# Antibody mutations against the SEA domain of transmembrane protease serine 11F

The target is the SEA domain of human transmembrane protease serine 11F.

Target sequence (residues named without a prefix): KSFYYLASFKVTNIKYKENYGIRSSREFIERSHQIERMMSRIFRHSSVGGRFIKSHVIKLSPDEQGVDILIVLIFRYPSTDSAEQIKKKIEKALYQSLKTKQLSLTINKPSFRLTPIDS

Starting antibody Fv (heavy chain H: and light chain L:, each numbered sequentially): VH: QVQLVQSGAEVKKPGASVKVSCKASGYTFTKYSINWMRQAPGQGLEWMGWITVSDGIKTYADKFQGRVTFTLDTSISTAYMELSRLRSDDTAVYYCARTSIFLGKGTETKWGQGTLVTVSS VL: DVVMTQSPLSLPVTLGQPASISCRSSQSLVNFLGKTALHWYLQKPGQSPQLLIYLASKRAWGVPDRFSGSGSGTDFTLKISRVEAEDVGVYYCMQSVEFPYTFGQGTKLEIK

In silico complex, binder last:
């Protein structure tokens, strides 16, 4: 079964560009692909790596210290598993990856929010 | 029985703020998101934004960014929408609505009864 | 913003006759999961809107089967096979593929 999560976090080592508000713009598409590749790097070689399917950037917003990211994360787990227990596993894998992996974008850890959404 | 009960009608002067409450009952408040819409007299519906109740992830429609704030008090199952620097064209009925959000799940939808906000000089 | 255009804006109908409402979008409403994020609402006189159809063609709980939705991409239709007095009100299409979510202008259905 696919479990869907809405995530929100800040990236602090990039500046907001006005065209990030236009989903068809080159700037939005390129940055979104970069962020989606980063999500793959975070999750595929982690404790949840066999469960991660993909991510999809919904929105990029201006932030005082960078860019706010709104993104969907998709994982595969048995249908009997709890979305809240899976959330905890995702958060743990994220935090471990942020400690151990070299990433080109800097995620502000305290800003990370994750909520299950109905699929 | 699912209910969303909104605060009563308000009359405001231009430049003031208004805070509309939306109290939920009959379901697990934290499992759903709350959308806010408005409808000017004799006109159609306009989406203002939404907030996820469990983690407070929110999005405002660009036209309201900087003037609208969504907040929650989960201890009393209540969502709030505050709109500041009111103008006469903010006169409308404001609605909260519970939805299963997004991602192809537009299943259960319950709207509050609406709150008329009149902005007049 | 995605523009939603309804026609007709006013729809007088004789009781028992069919009715059809069109909604067109300025871009595809197929989301990244392949679902068509187009929904229909009815606002009866003096009431809050209520969901009729979701994902273009699925009836919401408790909605009579005389209501049906169809379409894909950018062209959508709501049909009522036999109009009843309780169907009077304003019908709105709404997209949820992209923020801000947007509604059509509304179609006012009246019994003539």
């Amino acid at each position: 079964k696919s479990f869907y999560y809405l995530a929100s976090f800040k990236v602090t080592n990039i500046k907001y560009k006005e065209n990030y508000g236009i989903r068809s713009s080159r700037e939005f598409i390129e940055r979104s692909h970069q962020i989606e590749r980063m999500m793959s790097r975070i999750f595929r070689h982690s404790s949840v790596g066999g469960r991660f399917i993909k991510s999809h950037v919904i929105k990029l917003s201006p932030d005082e210290q960078g860019v706010d990211i709104l993104i969907v994360l998709i994982f595969r787990y048995p249908s009997t598993d709890s979305a809240e227990q899976i959330k905890k596993k995702i958060e743990k894998a994220l935090y471990q990856s942020l400690k151990t992996k070299q990433l080109s974008l800097t995620i502000n850890k305290p800003s990370f929010r994750l909520t299950p959404i109905d699929s | 029985q699912v209910q969303l009960v909104q605060s009563g009608a308000e009359v405001k002067k231009p430049g003031a703020s208004v805070k509309v409450s939306c109290k939920a009952s009959g379901y697990t408040f934290t499992k759903y998101s709350i959308n806010w819409m408005r409808q000017a007299p004799g006109q159609g519906l306009e989406w203002m934004g939404w907030i996820t109740v469990s983690d407070g992830i929110k999005t405002y429609a660009d036209k309201f960014q900087g003037r609208v704030t969504f907040t929650l008090d989960t201890s009393i199952s209540t969502a709030y929408m505050e709109l500041s620097r009111l103008r006469s064209d903010d006169t409308a009925v404001y609605y909260c609505a519970r939805t299963s959000i997004f991602l192809g799940k537009g299943t259960e939808t319950k709207w509050g009864q609406g709150t008329l906000v009149t902005v007049s000089s | 913003d995605v523009v939603m255009t309804q026609s007709p804006l006013s729809l007088p109908v004789t009781l028992g006759q069919p009715a059809s409402i069109s909604c067109r979008s300025s871009q595809s409403l197929v989301n990244f999961l392949g679902k068509t994020a187009l929904h229909w609402y009815l606002q009866k006189p003096g009431q809050s809107p209520q969901l009729l159809i979701y994902l273009a063609s699925k009836r919401a709980w408790g909605v009579p089967d005389r209501f049906s939705g169809s379409g894909s991409g950018t062209d959508f239709t709501l049909k009522i096979s036999r109009v009843e007095a309780e169907d009077v009100g304003v019908y709105y299409c709404m997209q949820s593929v992209e923020f801000p979510y947007t509604f059509g202008q509304g179609t006012k259905l009246e019994i003539k």

Every structure and outcome here comes from computation, and none has been measured in an experiment.

## Trial 1: H:Tyr102 and L:Ser32

Tyrosine in place of H:Phe102, with serine in place of L:Phe32, is predicted to be harmful, so the starting design remains the reference. L:Phe32 rests against His56 and Val72, whereas serine finds no lasting partner. Either ring at H:102 only grazes the target, making the lost light-chain packing the likelier cause.

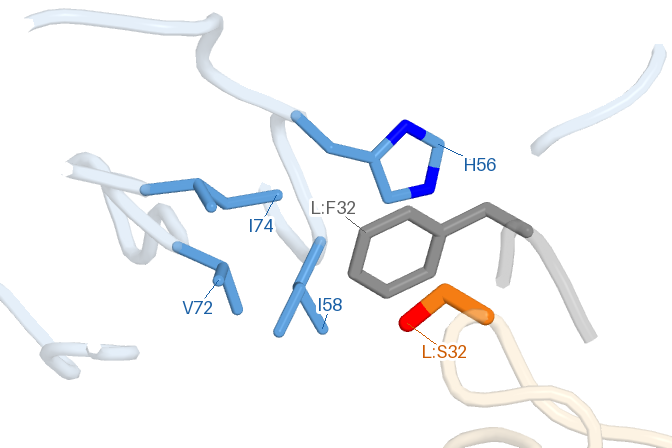
Serine (orange) in place of L:Phe32 (gray), with target His56, Ile58, Val72 and Ile74 in blue. Each close-up shows one of several predicted models, with close polar atoms joined by dashes; the discussion ignores those that don't recur across predictions.

## Trial 2: H:Val101 and L:Tyr99

Valine in place of H:Ile101 and tyrosine in place of L:Phe99 are predicted to be harmless but bring no gain, and neither is kept. Neither residue at H:101 engages the target. Tyrosine preserves the ring's packing against Ile58 and Leu70 and adds Lys59, so there appears to be room for its hydroxyl.

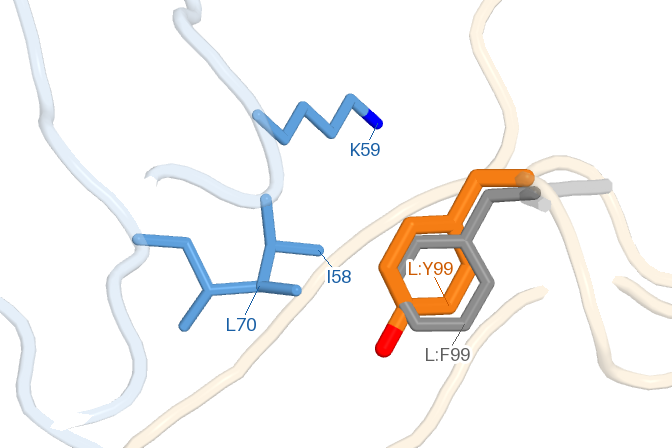
Tyrosine in place of L:Phe99, with target Ile58, Lys59 and Leu70.

## Trial 3: H:Glu100 and L:Asn58

The calculation is indifferent to glutamate in place of H:Ser100 with asparagine in place of L:Lys58, and the reference stands. Glutamate gives up the serine's contact with Asp118, which seems dispensable. L:58 stays out of the interface either way.

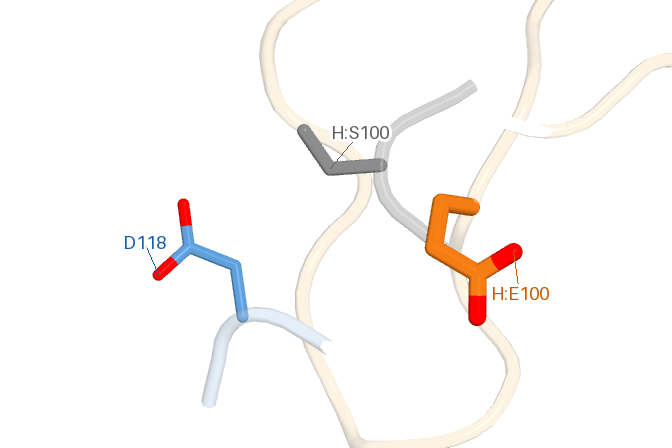
Glutamate in place of H:Ser100, with target Asp118.

## Trial 4: H:Val101, L:Phe33 and L:Asn98

Valine in place of H:Ile101, phenylalanine in place of L:Leu33 and asparagine in place of L:Glu98 are together favored by the calculation, giving a new reference. Where leucine meets only Tyr4, the larger L:Phe33 also reaches Ile117 and Ser119. H:Val101 merely brushes the target, and L:Asn98 loses the contact with Arg23. Broader aromatic packing plausibly explains the gain, though it is not tested alone.

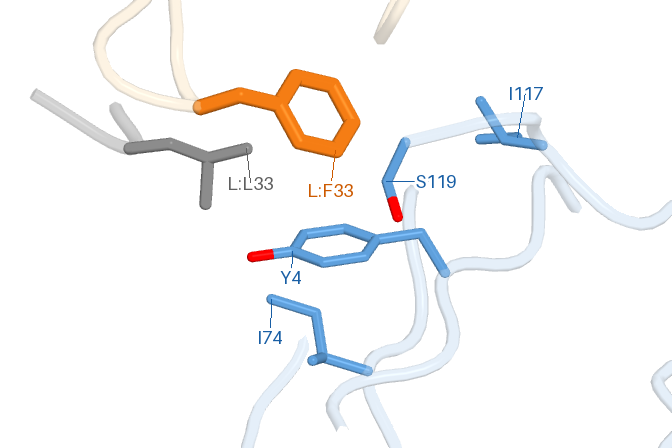
Phenylalanine in place of L:Leu33, with target Tyr4, Ile74, Ile117 and Ser119.

## Trial 5: H:Lys55 and H:Gln104

With lysine in place of H:Asp55 and glutamine in place of H:Gly104, the antibody is less likely to bind, by the model, and both are dropped. H:Asp55 forms a salt bridge with Lys87 and a hydrogen bond to Thr115. Lysine loses both and brings a positive charge near Lys87. That probably outweighs the glutamine's new hydrogen bond to the Asp118 backbone.

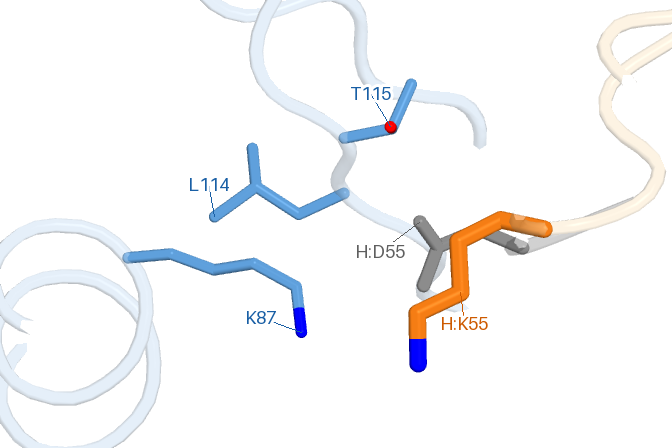
Lysine in place of H:Asp55, with target Lys87, Leu114 and Thr115.

## Trial 6: H:Ile101 and H:Arg105

Isoleucine in place of H:Val101 and arginine in place of H:Lys105 are predicted to be neutral, leaving the reference unchanged. Isoleucine gains packing against Asp118 and Ser119, while arginine trades the lysine's salt bridge with Asp118 for a hydrogen bond to the Ser119 backbone. These changes may cancel, or this end of the target may matter little.

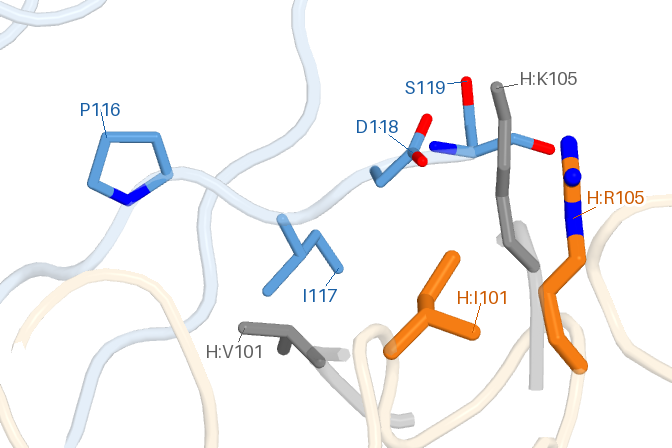
Isoleucine in place of H:Val101 and arginine in place of H:Lys105, with target Pro116 through Ser119.

## Trial 7: H:Ser104 and L:Glu98

Serine in place of H:Gly104, with glutamate in place of L:Asn98, is predicted to be helpful, and both enter the reference. Serine hydrogen-bonds to the Asp118 backbone, where glycine has no stable contact. The restored glutamate only skims Arg23, though opposite charges can attract without close packing. Either mutation could be responsible.

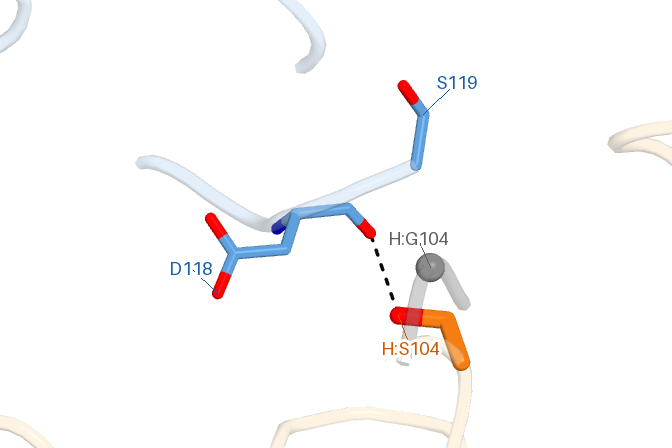
Serine in place of H:Gly104, with target Asp118 and Ser119.

## Trial 8: H:Ile52 and L:Leu100

Isoleucine in place of H:Thr52 and leucine in place of L:Pro100 are predicted to be advantageous and are carried forward. H:52 lies against Thr115 before and after. Leucine, unlike the compact proline, reaches Arg23, Ile58 and Lys59, and nearby L:Glu98 now forms a salt bridge with Arg23. The light chain looks the likelier source of the gain, as leucine suits both Ile58 and the nonpolar stems of the two basic residues.

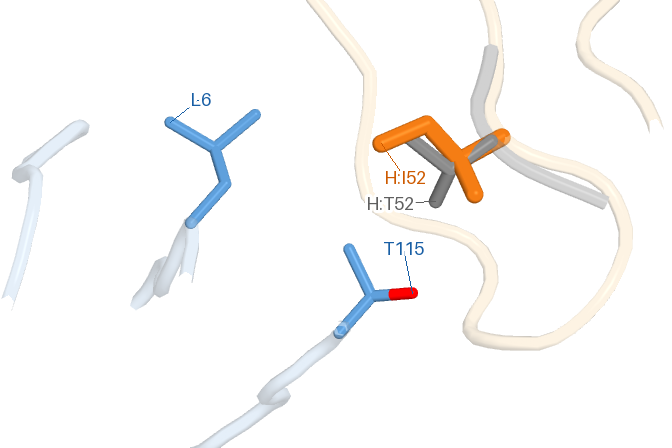
Isoleucine in place of H:Thr52, with target Leu6 and Thr115.

## Trial 9: H:Gln57 and H:Leu102

The calculation disfavors glutamine in place of H:Ile57 with leucine in place of H:Phe102, so the reference holds. H:Ile57 spans two target strands, covering Leu6 through Ser8 and Arg113 through Thr115. Glutamine hydrogen-bonds to Thr115 and the Leu6 backbone but packs against only Ser8 and Arg113. H:Leu102 keeps Leu6 and loses Ile117, and the H:Asp55 salt bridge disappears. The new hydrogen bonds apparently cannot repay these losses.

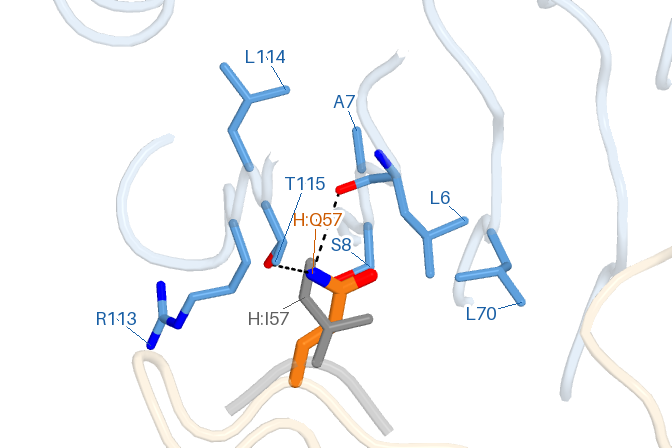
Glutamine in place of H:Ile57, with target Leu6 through Ser8 and Arg113 through Thr115.

## Trial 10: H:Asn101 and L:Ile32

Asparagine in place of H:Val101 and isoleucine in place of L:Phe32 are predicted to be tolerated, without benefit, and are not kept. H:101 loses only glancing contacts. L:Ile32 retains Val72 and exchanges His56 for Tyr4. Set beside the serine of trial 1, this suggests that L:32 needs hydrophobic bulk but not necessarily a ring.

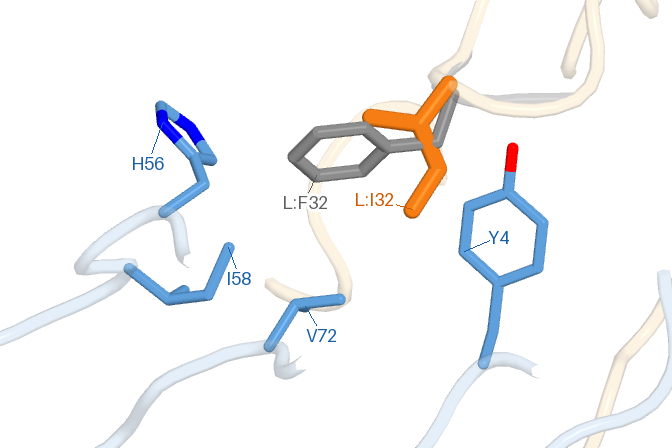
Isoleucine in place of L:Phe32, with target Tyr4, His56, Ile58 and Val72.

## Trial 11: L:Gly37, L:Tyr98 and L:Pro100

Glycine in place of L:Ala37, tyrosine in place of L:Glu98 and proline in place of L:Leu100 are together predicted to be damaging and are discarded. L:37 has no steady partner in either form. The other two mutations remove the salt bridge to Arg23 and the packing against Arg23, Ile58 and Lys59, which probably explains the decline.

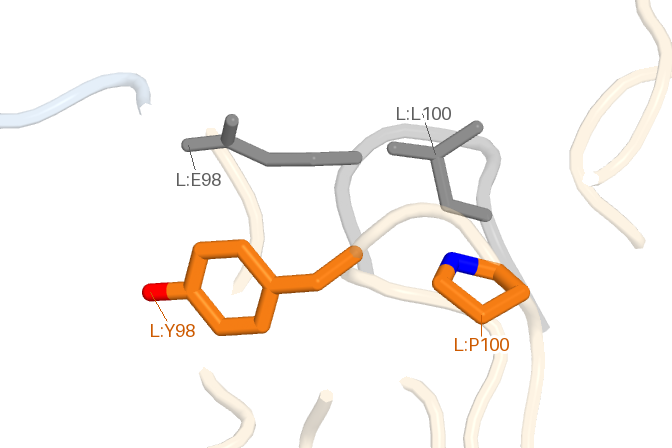
Proline in place of L:Leu100 and tyrosine in place of L:Glu98, with the old binder overlaid on the new pose and no target residue near enough to draw.

## Trial 12: H:Phe108, L:Ile33 and L:Pro100

Phenylalanine in place of H:Glu108, isoleucine in place of L:Phe33 and proline in place of L:Leu100 make the antibody far less likely to bind, by the model. The reference is retained. Proline again forfeits the leucine's contacts, and L:Ile33 holds Tyr4 but loses Asp118. H:108 stays off the target, yet H:Trp50, H:Ile52 and H:Asp55 each lose a contact, hinting at a wider shift in the fit.

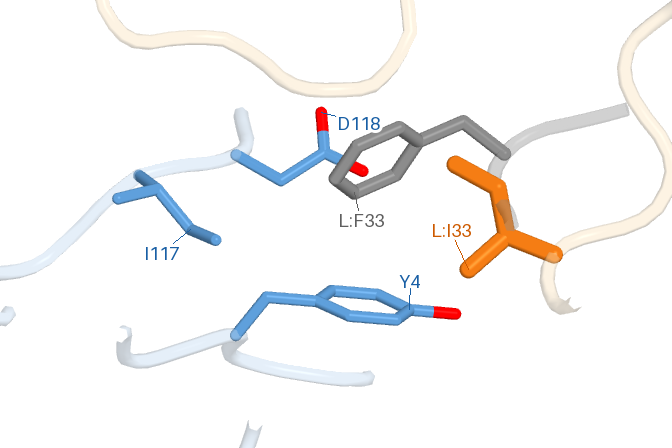
Isoleucine in place of L:Phe33, with target Tyr4, Ile117 and Asp118.

## Trial 13: H:Tyr52 and H:Ser102

Tyrosine in place of H:Ile52 with serine in place of H:Phe102 leaves the prediction about level, and the reference stays. Serine touches Asp118 but gives up the ring's contacts with Leu6 and Ile117. H:Tyr52 picks up those same two residues while keeping Thr115, so a ring from one loop seems able to substitute for a ring from another.

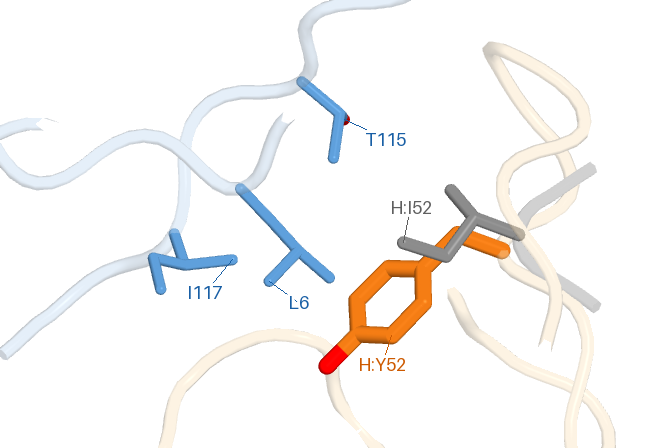
Tyrosine in place of H:Ile52, with target Leu6, Thr115 and Ile117.

## Trial 14: L:Ile33 and L:Pro100

Isoleucine in place of L:Phe33 plus proline in place of L:Leu100 is strongly disfavored by the calculation and is not adopted. These two positions shed the same contacts as in trial 12, and H:Trp50 loses both Leu6 and Leu70. The pair is therefore enough for a large predicted loss without any mutation at H:108.

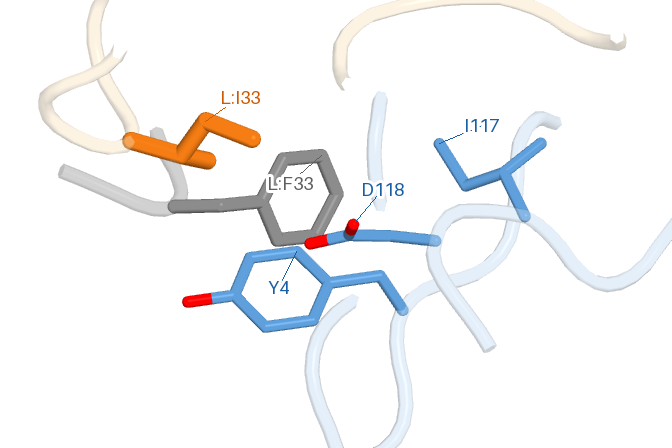
Isoleucine in place of L:Phe33, shown with target Tyr4, Ile117 and Asp118.

## Trial 15: L:Asn33 and L:Tyr100

Asparagine in place of L:Phe33, with tyrosine in place of L:Leu100, is predicted to be harmful, so the reference is unchanged. Asparagine still meets Tyr4 but not Asp118. Tyrosine makes none of the leucine's contacts despite its size, suggesting that shape matters more than bulk at L:100.

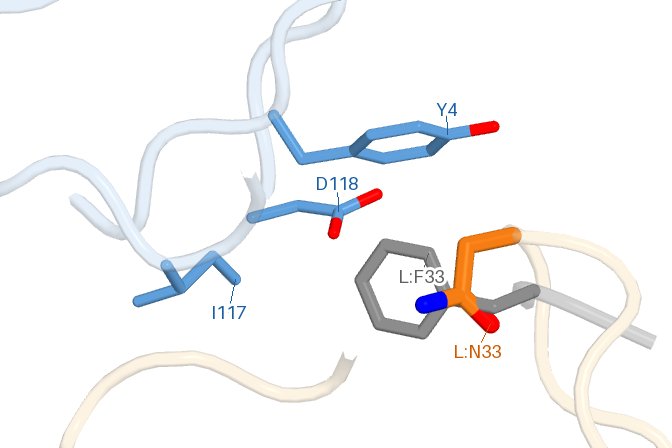
Asparagine in place of L:Phe33, with target Tyr4, Ile117 and Asp118.

## Trial 16: H:Asn57, L:Asn33 and L:Ser98

Asparagine in place of both H:Ile57 and L:Phe33, with serine in place of L:Glu98, is predicted to be damaging, and none is kept. The broad footprint of H:Ile57 shrinks to a hydrogen bond with Ser8, and H:Asp55 loses Lys87, as in trial 9. Serine cannot form the salt bridge to Arg23, although H:Asp62 takes it over. L:Asn33 keeps Tyr4 and Asp118 and adds hydrogen bonds, leaving H:57 the likeliest cause.

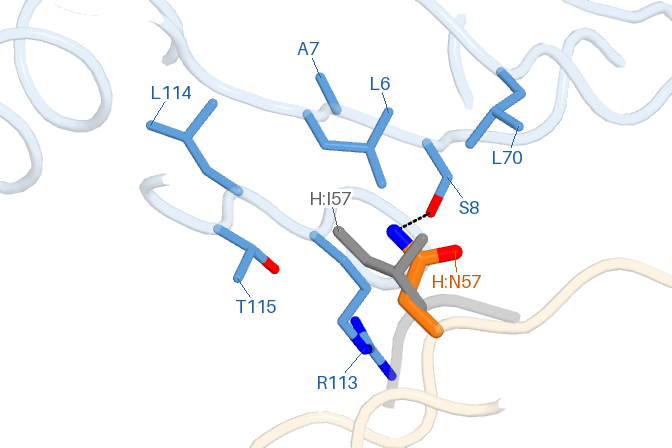
Asparagine in place of H:Ile57, with target Leu6 through Ser8 and Arg113 through Thr115.

## Trial 17: H:Thr52, H:Arg56 and L:Ile33

Threonine in place of H:Ile52, arginine in place of H:Gly56 and isoleucine in place of L:Phe33 are predicted to be harmless but no improvement, and the reference stands. Threonine loosens the contact with Thr115, arginine only grazes Arg113, and L:Ile33 again keeps Tyr4 alone. With L:Leu100 present these changes cost little, which points to that leucine as the main factor in trials 8, 12 and 14. The milder loss in trial 11 suggests that L:Phe33 may cushion its absence.

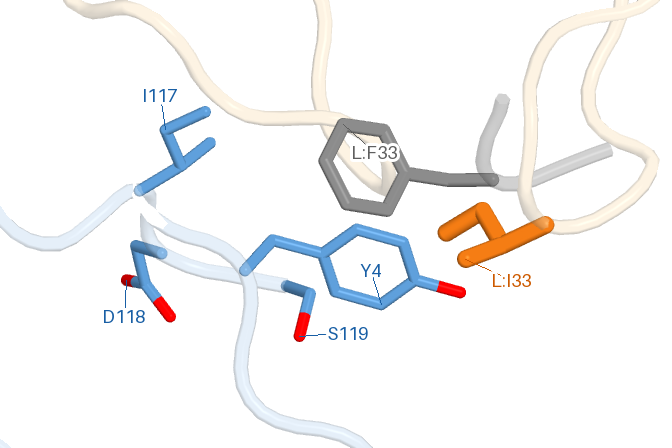
Isoleucine in place of L:Phe33, with target Tyr4, Ile117, Asp118 and Ser119.

## The final design and what the target wants

The best design is the reference from trial 8, which is far more likely to bind than the start, by the model, and has a confidently predicted interface. It carries isoleucine in place of H:Thr52, serine in place of H:Gly104, phenylalanine in place of L:Leu33 and leucine in place of L:Pro100.

Final sequence: VH: QVQLVQSGAEVKKPGASVKVSCKASGYTFTKYSINWMRQAPGQGLEWMGWIIVSDGIKTYADKFQGRVTFTLDTSISTAYMELSRLRSDDTAVYYCARTSVFLSKGTETKWGQGTLVTVSS VL: DVVMTQSPLSLPVTLGQPASISCRSSQSLVNFFGKTALHWYLQKPGQSPQLLIYLASKRAWGVPDRFSGSGSGTDFTLKISRVEAEDVGVYYCMQSVEFLYTFGQGTKLEIK

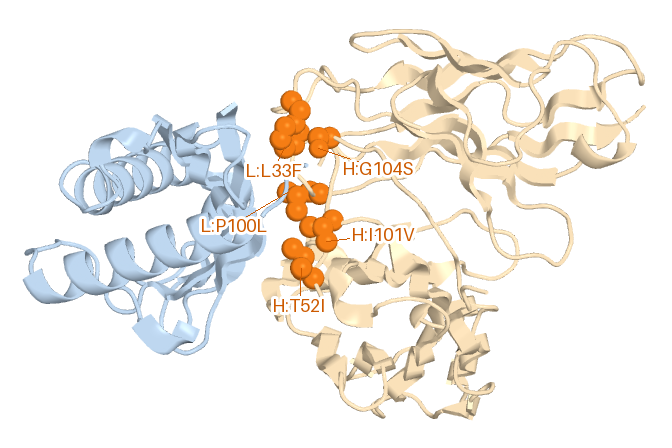
The final complex, with the target pale blue, the binder pale orange and side chains that differ from the start as orange spheres.

The predictions favor hydrophobic cover across the target's strands, although every trial combines mutations, so individual roles are inferred. The strongest cases are leucine at L:100, against Arg23, Ile58 and Lys59, and isoleucine at H:57, across the Leu6 and Thr115 strands. Leu6 and Ile117 accept a ring from either H:102 or H:52. L:32 takes phenylalanine or isoleucine, L:99 takes phenylalanine or tyrosine, and L:33 suits phenylalanine against Tyr4, with isoleucine tolerated alongside L:Leu100.

Around this packing, the predictions favor aspartate at H:55 facing Lys87. Glutamate at L:98 complements Arg23 but appears less essential, and serine at H:104 may help near Asp118. They disfavor designs with lysine at H:55, polar amides at H:57, serine at L:32, or proline or tyrosine at L:100, and most strongly those that pair L:Pro100 with L:Ile33.